The binder covers a surface of β-strands and connecting loops, where tyrosines and nonpolar side chains lie among charged ones. The target is an RHS repeat protein from Leptolyngbya sp. SIO1E4, possibly just one domain of it, and the binder is a helical minibinder of 92 residues.

Target: MFTRTEYTRDGRIKARIDERGNPTEYRYDAVGHLTEMIYADDTPNNLSDKPRMTVTYDAAGRRMAETDALGYTTRYLYEELGRVTETHFL

Starting binder: MNEEKLKEIRKLLNVFRGILGDKFTEELYRELFLVLKFIAKNAPKYKKEKILKMQVTASIIVAFMQHGIEVNEELMDFIENFVDKAVKVIKQ

Co-folded model of the target and the binder:
Amino acid sequence: MFTRTEYTRDGRIKARIDERGNPTEYRYDAVGHLTEMIYADDTPNNLSDKPRMTVTYDAAGRRMAETDALGYTTRYLYEELGRVTETHFL
Amino acid sequence: MNEEKLKEIRKLLNVFRGILGDKFTEELYRELFLVLKFIAKNAPKYKKEKILKMQVTASIIVAFMQHGIEVNEELMDFIENFVDKAVKVIKQ
């Protein structure tokens, strides 16, 4: 459950804070596309980076790949009219 | 994922028709269903449910933004509630 929302200067959600004060962070590129979702880890002593999801975009601004916190990447394919036709896991 | 679970995911996605109205187009619905179906196919790789929830949440947010839908606090509440329910269906 989330109890507080923080915003970027241009009004996008920057963080969602849960009841324990743990943030989920959202980062964006210069044009406003979501590039990362970063979760506060409940296990602070493991020295690992916080779990994160990353997203990359093609030249048309459509999502091209999403990489999950385990490093698995989903690629998106688009038909001629720009609609999603299938996804691939690499 | 079996057809019963796919039916349940379709039902859960319809929650967004109420909050988004005409913005929840058939193209957006189809995209979300395809993405969730693919994530569900790979769900056994996610031992921590939290990681699966992150994947689903991020994928939905990106889909909404690419279809011109602003993800405000109210919509985010709906997304998070949907993700909790959808992940239960995927993992059962």
């Amino acid at each position: 459950m989330f109890t507080r929302t923080e915003y970027t200067r241009d009004g996008r959600i920057k963080a969602r804070i849960d009841e324990r004060g743990n943030p989920t962070e959202y980062r964006y590129d210069a044009v406003g596309h979501l590039t990362e979702m970063i979760y506060a880890d409940d296990t602070p002593n493991n020295l690992s980076d916080k779990p994160r999801m990353t997203v990359t975009y093609d030249a048309a601004g459509r999502r091209m790949a999403e990489t999950d916190a385990l490093g698995y990447t989903t690629r998106y394919l688009y038909e001629e009219l720009g609609r999603v036709t299938e996804t691939h896991f690499l | 994922m079996n057809e019963e679970k796919l039916k349940e995911i379709r039902k859960l996605l319809n929650v967004f028709r109420g909050i988004l109205g005409d913005k929840f187009t058939e193209e957006l619905y189809r995209e979300l269903f395809l993405v969730l179906k693919f994530i569900a196919k790979n769900a056994p790789k996610y031992k921590k449910e939290k990681i699966l929830k992150m994947q689903v949440t991020a994928s939905i947010i990106v889909a909404f933004m690419q279809h011109g839908i602003e993800v405000n606090e109210e919509l985010m509440d709906f997304i998070e509630n949907f993700v909790d329910k959808a992940v239960k269906v995927i993992k059962q």

All structures and mutation effects here come from computer prediction, not measurement. Each variant is made from the template, the best binder so far.

In the binder, E31 pairs with target R63, F38 rests on target T74, T87, H88 and F89, and E80 pairs with target R16. Which binds more strongly, E31F/F38N/E80L or the template?

Result: The template, by prediction. N38 reaches only target T87, and the salt bridges at 31 and 80 disappear; any of these losses could matter.

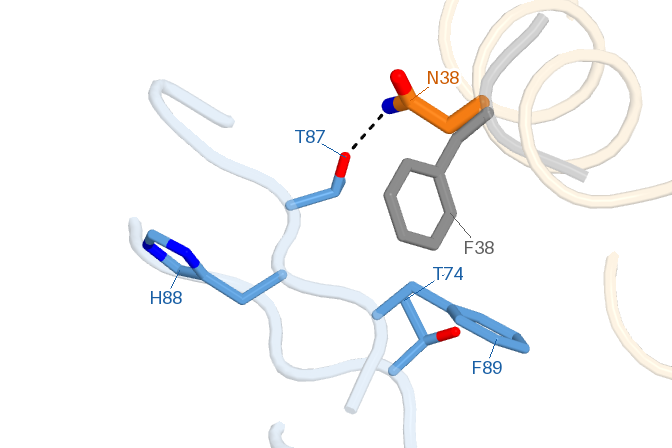
F38N near target T87 and F89, with the old side chain gray, the new orange and target residues blue. In every panel, a dashed line is a polar contact in that particular model; some don't hold up in repeat predictions, and the text doesn't count them.

Binder I51 lies against target A69 and L70. Is binding lower or higher after I51L?

Result: Essentially the same in the model. Leucine keeps target L70 and trades A69 for P51, apparently an even exchange.

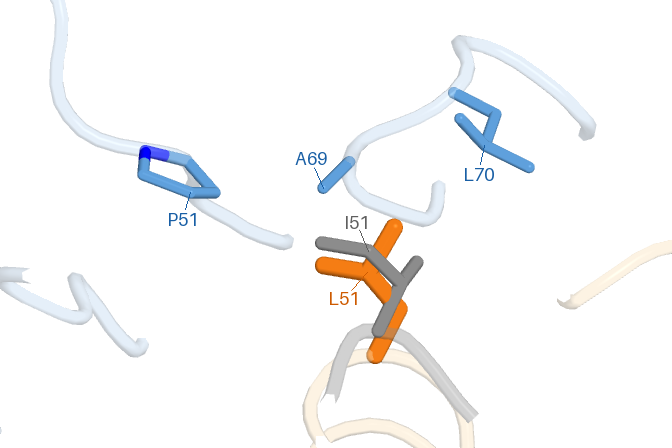
I51L with target P51, A69 and L70.

Binder N42 touches target F89, while M54 covers target M37, Y39 and R52, and A58 meets target M53. Does N42F/M54D/A58R bind more tightly than the template?

Result: No, less tightly, as modelled. R58 pairs with target E66, but binder Q55 loses its hydrogen bond there. Charges may sit poorly among the target's methionines.

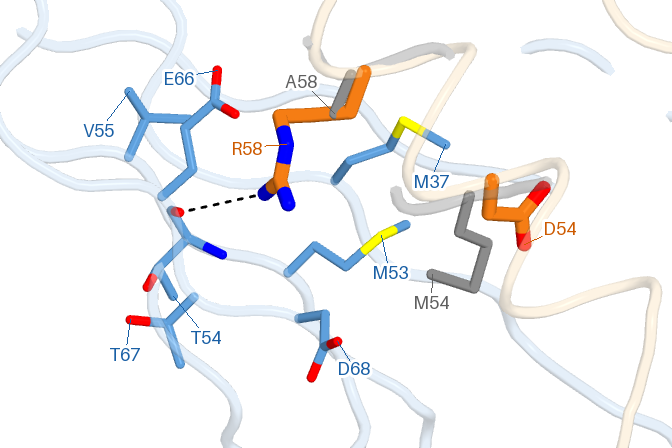
A58R and M54D around target M37, M53 and E66.

Binder Q66 hydrogen-bonds to the backbone of target G61. How does Q66F rank against the template?

Result: Their predicted binding is equivalent. The ring lies on target G61 and R62, perhaps making up for the lost bond.

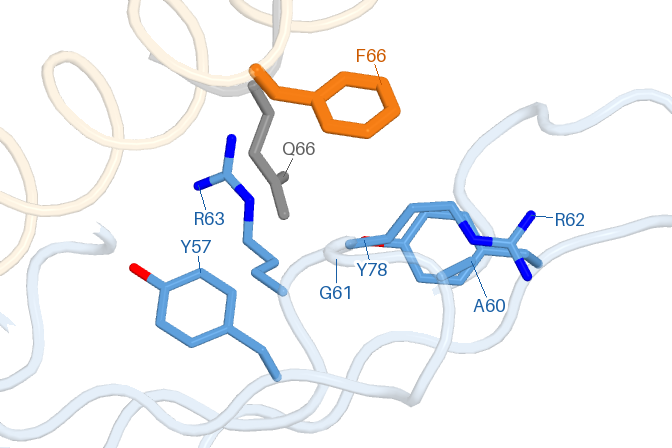
Q66F beside target G61 and R62.

Besides F38, the binder holds target F89 with K45, which also touches target Y72. Its V62 nestles among target L34, V55 and R63. Does F38M/K45E/V62K lower or raise binding?

Result: Predicted binding is far lower. Although K62 pairs with target E66, neither M38 nor E45 holds target F89. Lysine may also crowd the valine's site.

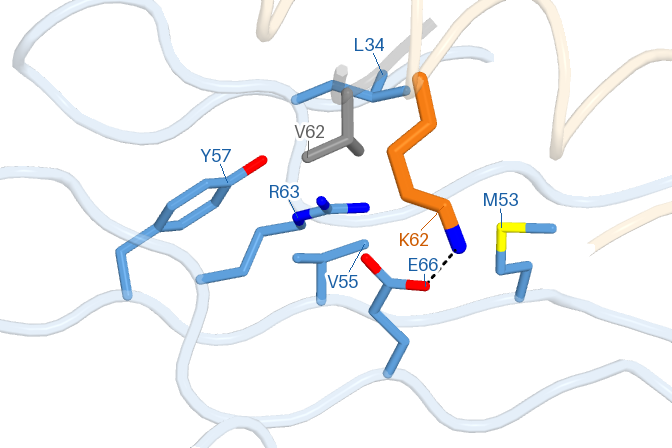
V62K among target L34, V55 and E66.

Binder E80 forms a salt bridge with target R16. Does E80D tighten binding?

Result: No, it is predicted to bind just as tightly. The shorter acid keeps the bridge, suggesting that charge matters more than length.

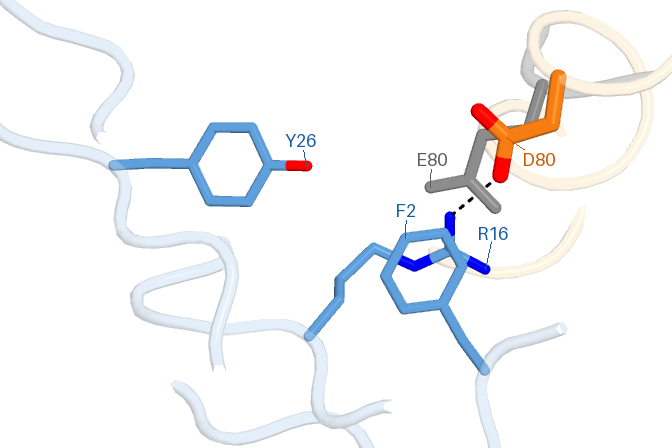
E80D with target F2 and R16.

N42K/V62P/Q66N replaces the binder residues touching target F89, the L34/V55 patch and the G61 backbone, respectively. Which binds more strongly, variant or template?

Result: Neither, in the model. K42 hydrogen-bonds to target T74, while N66 retains target R62. Proline usually disturbs helices, but stays against target L34 and R63, perhaps because it is compact.

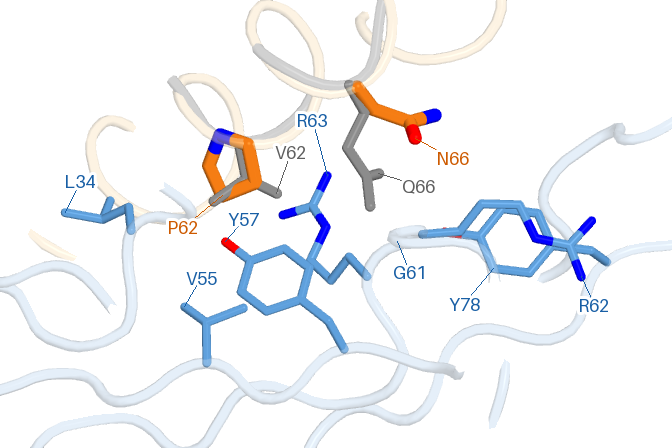
V62P and Q66N near target L34, R62 and R63.

Binder E31 pairs with target R63; E73 hydrogen-bonds to target T5 and Y7 and pairs with R16. Is binding lower or higher after E31D/E73V?

Result: Computed binding is essentially unchanged. D31 has no lasting contact, but V73 settles against target T5, Y7 and I13, possibly compensating.

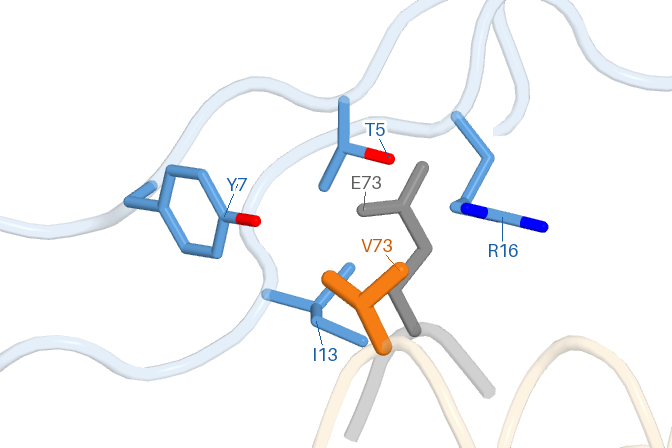
E73V with target T5, Y7 and I13.

Binder V62 fills the space by target L34 and V55, and E80 pairs with target R16. Does V62S/E80A bind more tightly than the template?

Result: No, less tightly, by prediction. Serine hydrogen-bonds to target R63 but leaves the nonpolar patch, and alanine cannot form the salt bridge. Either could be responsible.

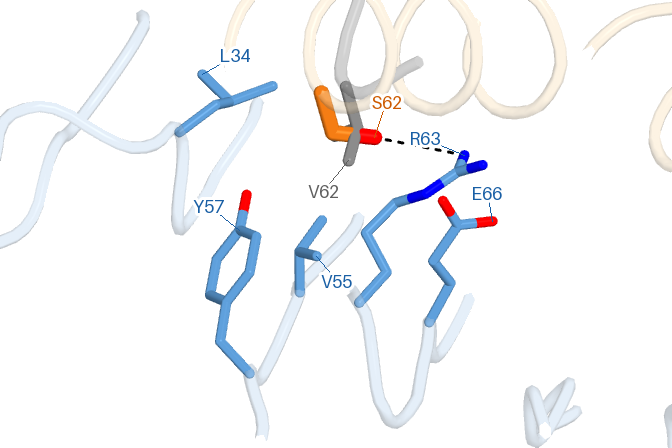
V62S near target L34, V55 and R63.

The binder's own L34 grazes target V84, its F38 covers target T87 to F89, and its A58 meets target M53. How does L34R/F38I/A58D rank against the template?

Result: The template is predicted to bind more strongly. The binder shifts, D58 hydrogen-bonds to target Y26 and Y39, and I38 only brushes target T74. The new bonds seemingly cannot repay the lost packing.

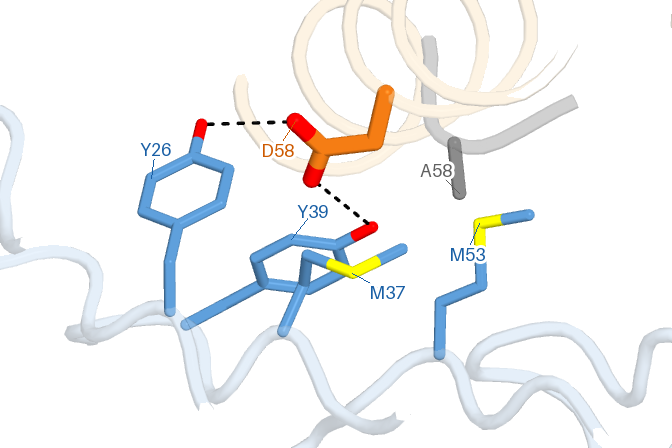
A58D with target Y26, M37 and Y39.

Binder S59 hydrogen-bonds to target R63 and E66, while L34 skims target V84 and E80 pairs with target R16. Which way does L34Q/S59G/E80R move binding?

Result: Far lower, as predicted, with no reliable placement of the binder. Glycine may loosen its helix, and R80 may repel target R16, but no contacts are available to judge by.

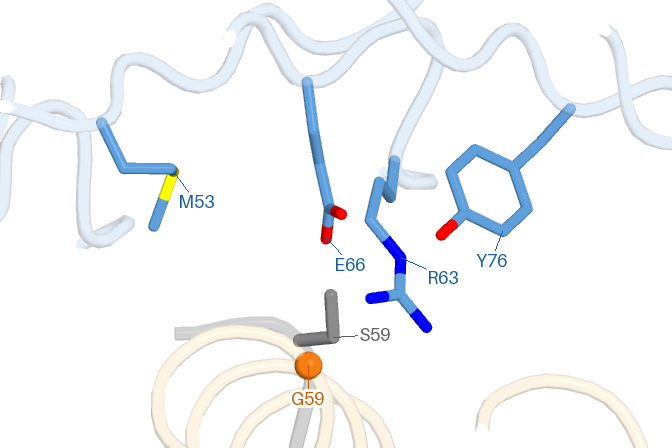
S59G near target R63 and E66.

Binder L34 is barely within reach of target V84, T57 touches target M37, and V62 sits among target L34, V55 and R63. Does L34M/T57I/V62T bind more tightly?

Result: Yes, in the model, and it becomes the template. M34 packs against target V84, and I57 offers target M37 a nonpolar partner. T62, shaped like valine, keeps target V55 while hydrogen-bonding to R63 and E66. All three may contribute.

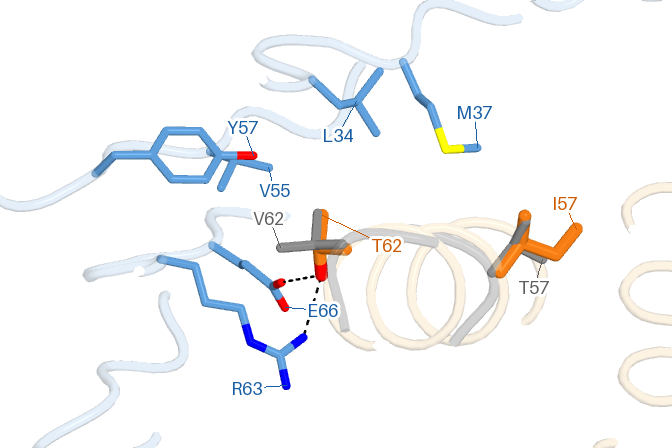
V62T and T57I with target M37, V55, R63 and E66.

Binder E31 contacts target R63 and V84; Y46 hydrogen-bonds to target D68 and touches L70. Which binds more strongly, E31D/Y46F or the template?

Result: The prediction favors the template. D31 keeps the salt bridge, whereas F46 loses target D68. Since E31D was tolerated in another combination, the missing hydroxyl is the likelier cause.

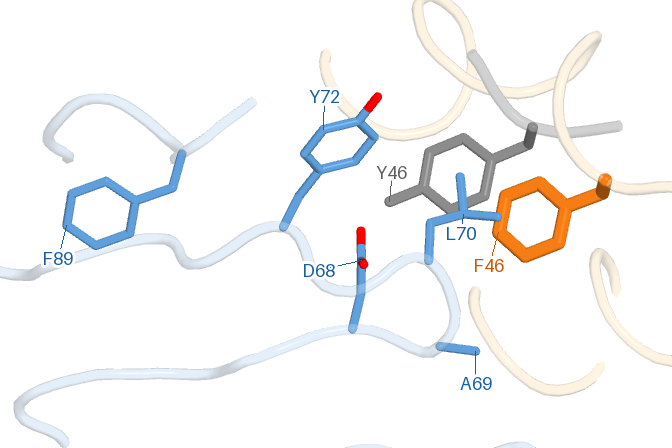
Y46F beside target D68 and L70.

In this template, binder N42 has no consistent partner. Is binding lower or higher after N42H?

Result: Neither; the modelled strength is about the same. Histidine reaches target Y72, a contact that seems to add little.

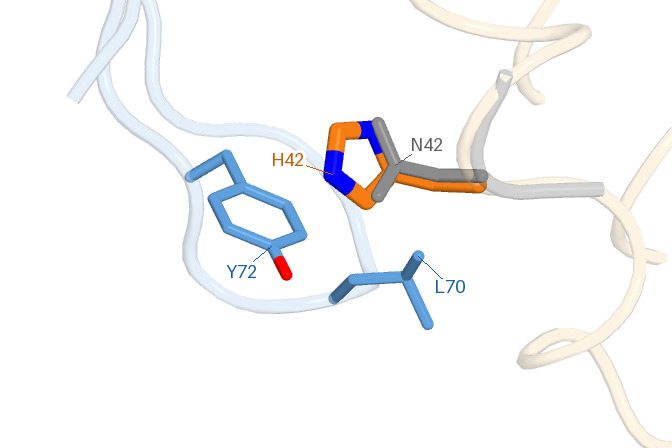
N42H near target L70 and Y72, with the old binder laid onto the new pose.

Binder T62 contacts target V55, R63 and E66, while V71 grazes target I13. Does T62H/V71M bind more tightly than the template?

Result: No, predicted binding is much weaker. M71 still only grazes target I13, but H62 loses target V55 and the threonine's hydrogen bonds. The ring is probably too bulky.

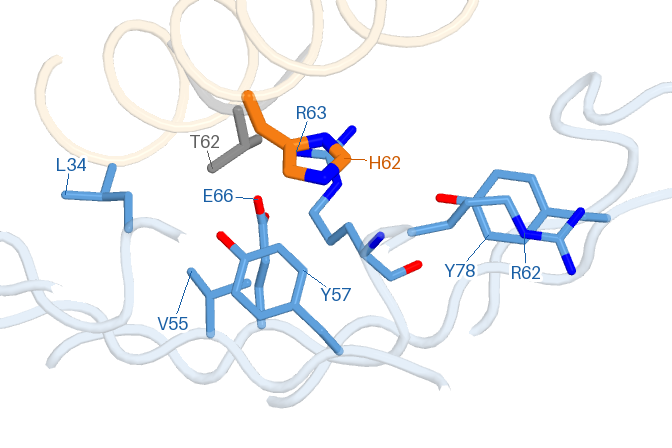
T62H among target V55, R63 and E66.

Binder E73 hydrogen-bonds to target T5 and Y7, and E80 pairs with target R16. How does E73L/E80I rank against the template?

Result: The template binds far more strongly in the model. L73 touches target T5 and R16, and I80 touches target F2. Such packing apparently cannot replace both acids near the arginine.

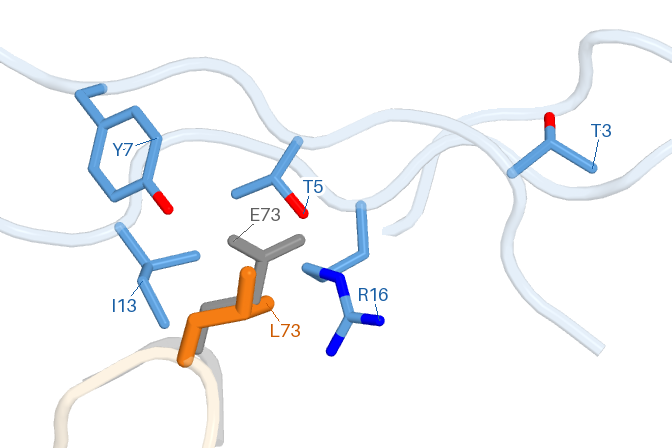
E73L with target T5, Y7 and R16.

Binder Q66 now hydrogen-bonds to target Y78 and the R63 backbone. Does Q66N lower or raise binding?

Result: It lowers predicted binding. Asparagine seems too short to make those bonds. It was tolerated earlier alongside other mutations, so its cost may depend on context.

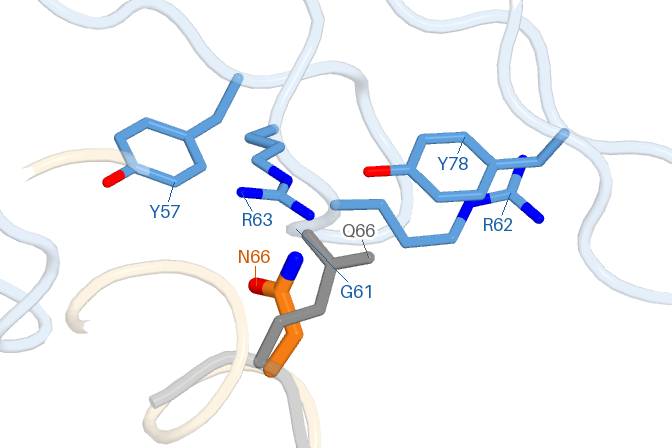
Q66N near target R63 and Y78.

Binder F38 covers target T74, T87, H88 and F89, while M65 only skims target Y28, G32 and L34. Does F38L/M65Q bind more tightly?

Result: Yes, by prediction, so both mutations join the template. Leucine preserves the packing on target T87 to F89, which N38, M38 and I38 did not. Q65 hydrogen-bonds to the backbone of target G32 and L34, a plausible gain, though neither mutation is tested alone.

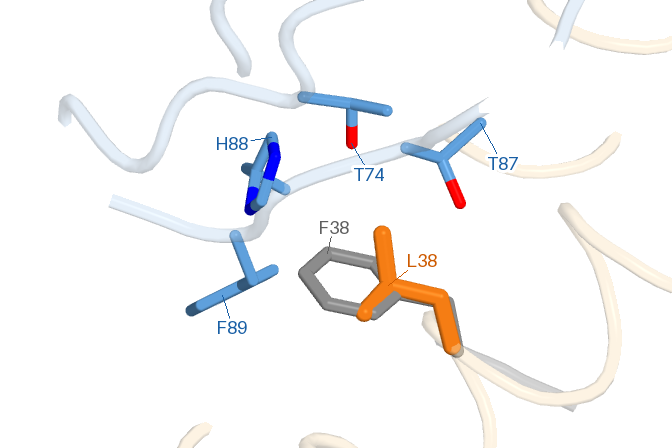
F38L with target T87, H88 and F89.

Binder Q55 touches target D68 and hydrogen-bonds to target T74. Which binds more strongly, Q55K or the template?

Result: The variant appears stronger in the model and becomes the template. Lysine lies along target M53 and forms a salt bridge with target D68, probably suiting both the nonpolar surface and the acid.

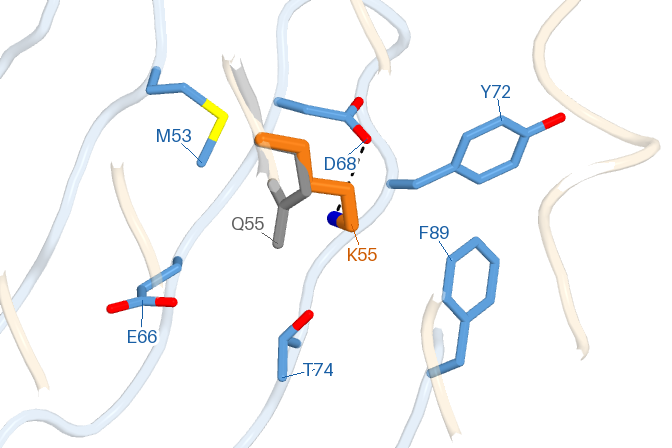
Q55K with target M53 and D68.

The best design carries L34M/F38L/Q55K/T57I/V62T/M65Q and is predicted to bind far better than the starting binder.

Final binder: MNEEKLKEIRKLLNVFRGILGDKFTEELYRELFMVLKLIAKNAPKYKKEKILKMKVIASIITAFQQHGIEVNEELMDFIENFVDKAVKVIKQ

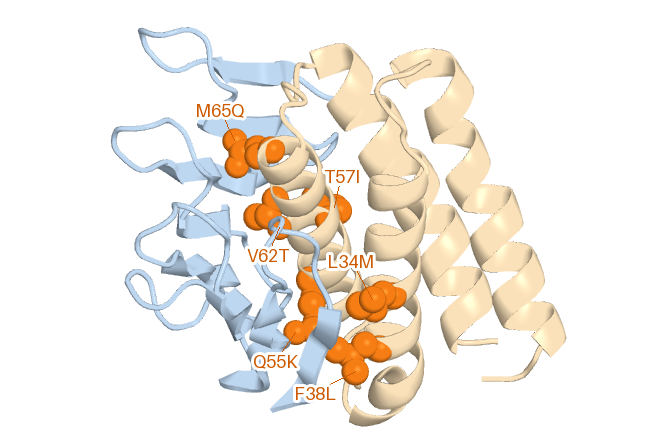
The final complex, target pale blue and binder pale orange, with changed side chains as orange spheres.

The predictions favor nonpolar packing with well-placed polar partners. Binder positions 54, 57 and 58 suit nonpolar side chains over target M37 and M53, and position 38 suits leucine or phenylalanine against target T87 to F89. Position 62 favors a compact residue such as threonine, which touches target V55 while bonding to R63 and E66, partners it shares with binder S59.

Around these, the favored binder offers lysine at 55 and tyrosine at 46 to target D68, glutamines at 65 and 66 to the backbone of target loops, and acids to target R16, most consistently at 80. Positions 42 and 51 look more forgiving.

The predictions discourage bulk at 62, charge at 54 or 58, shortening Q66, and losing the acid at 80 or the packing at 38. Most of these warnings come from combined mutations, so individual blame remains uncertain.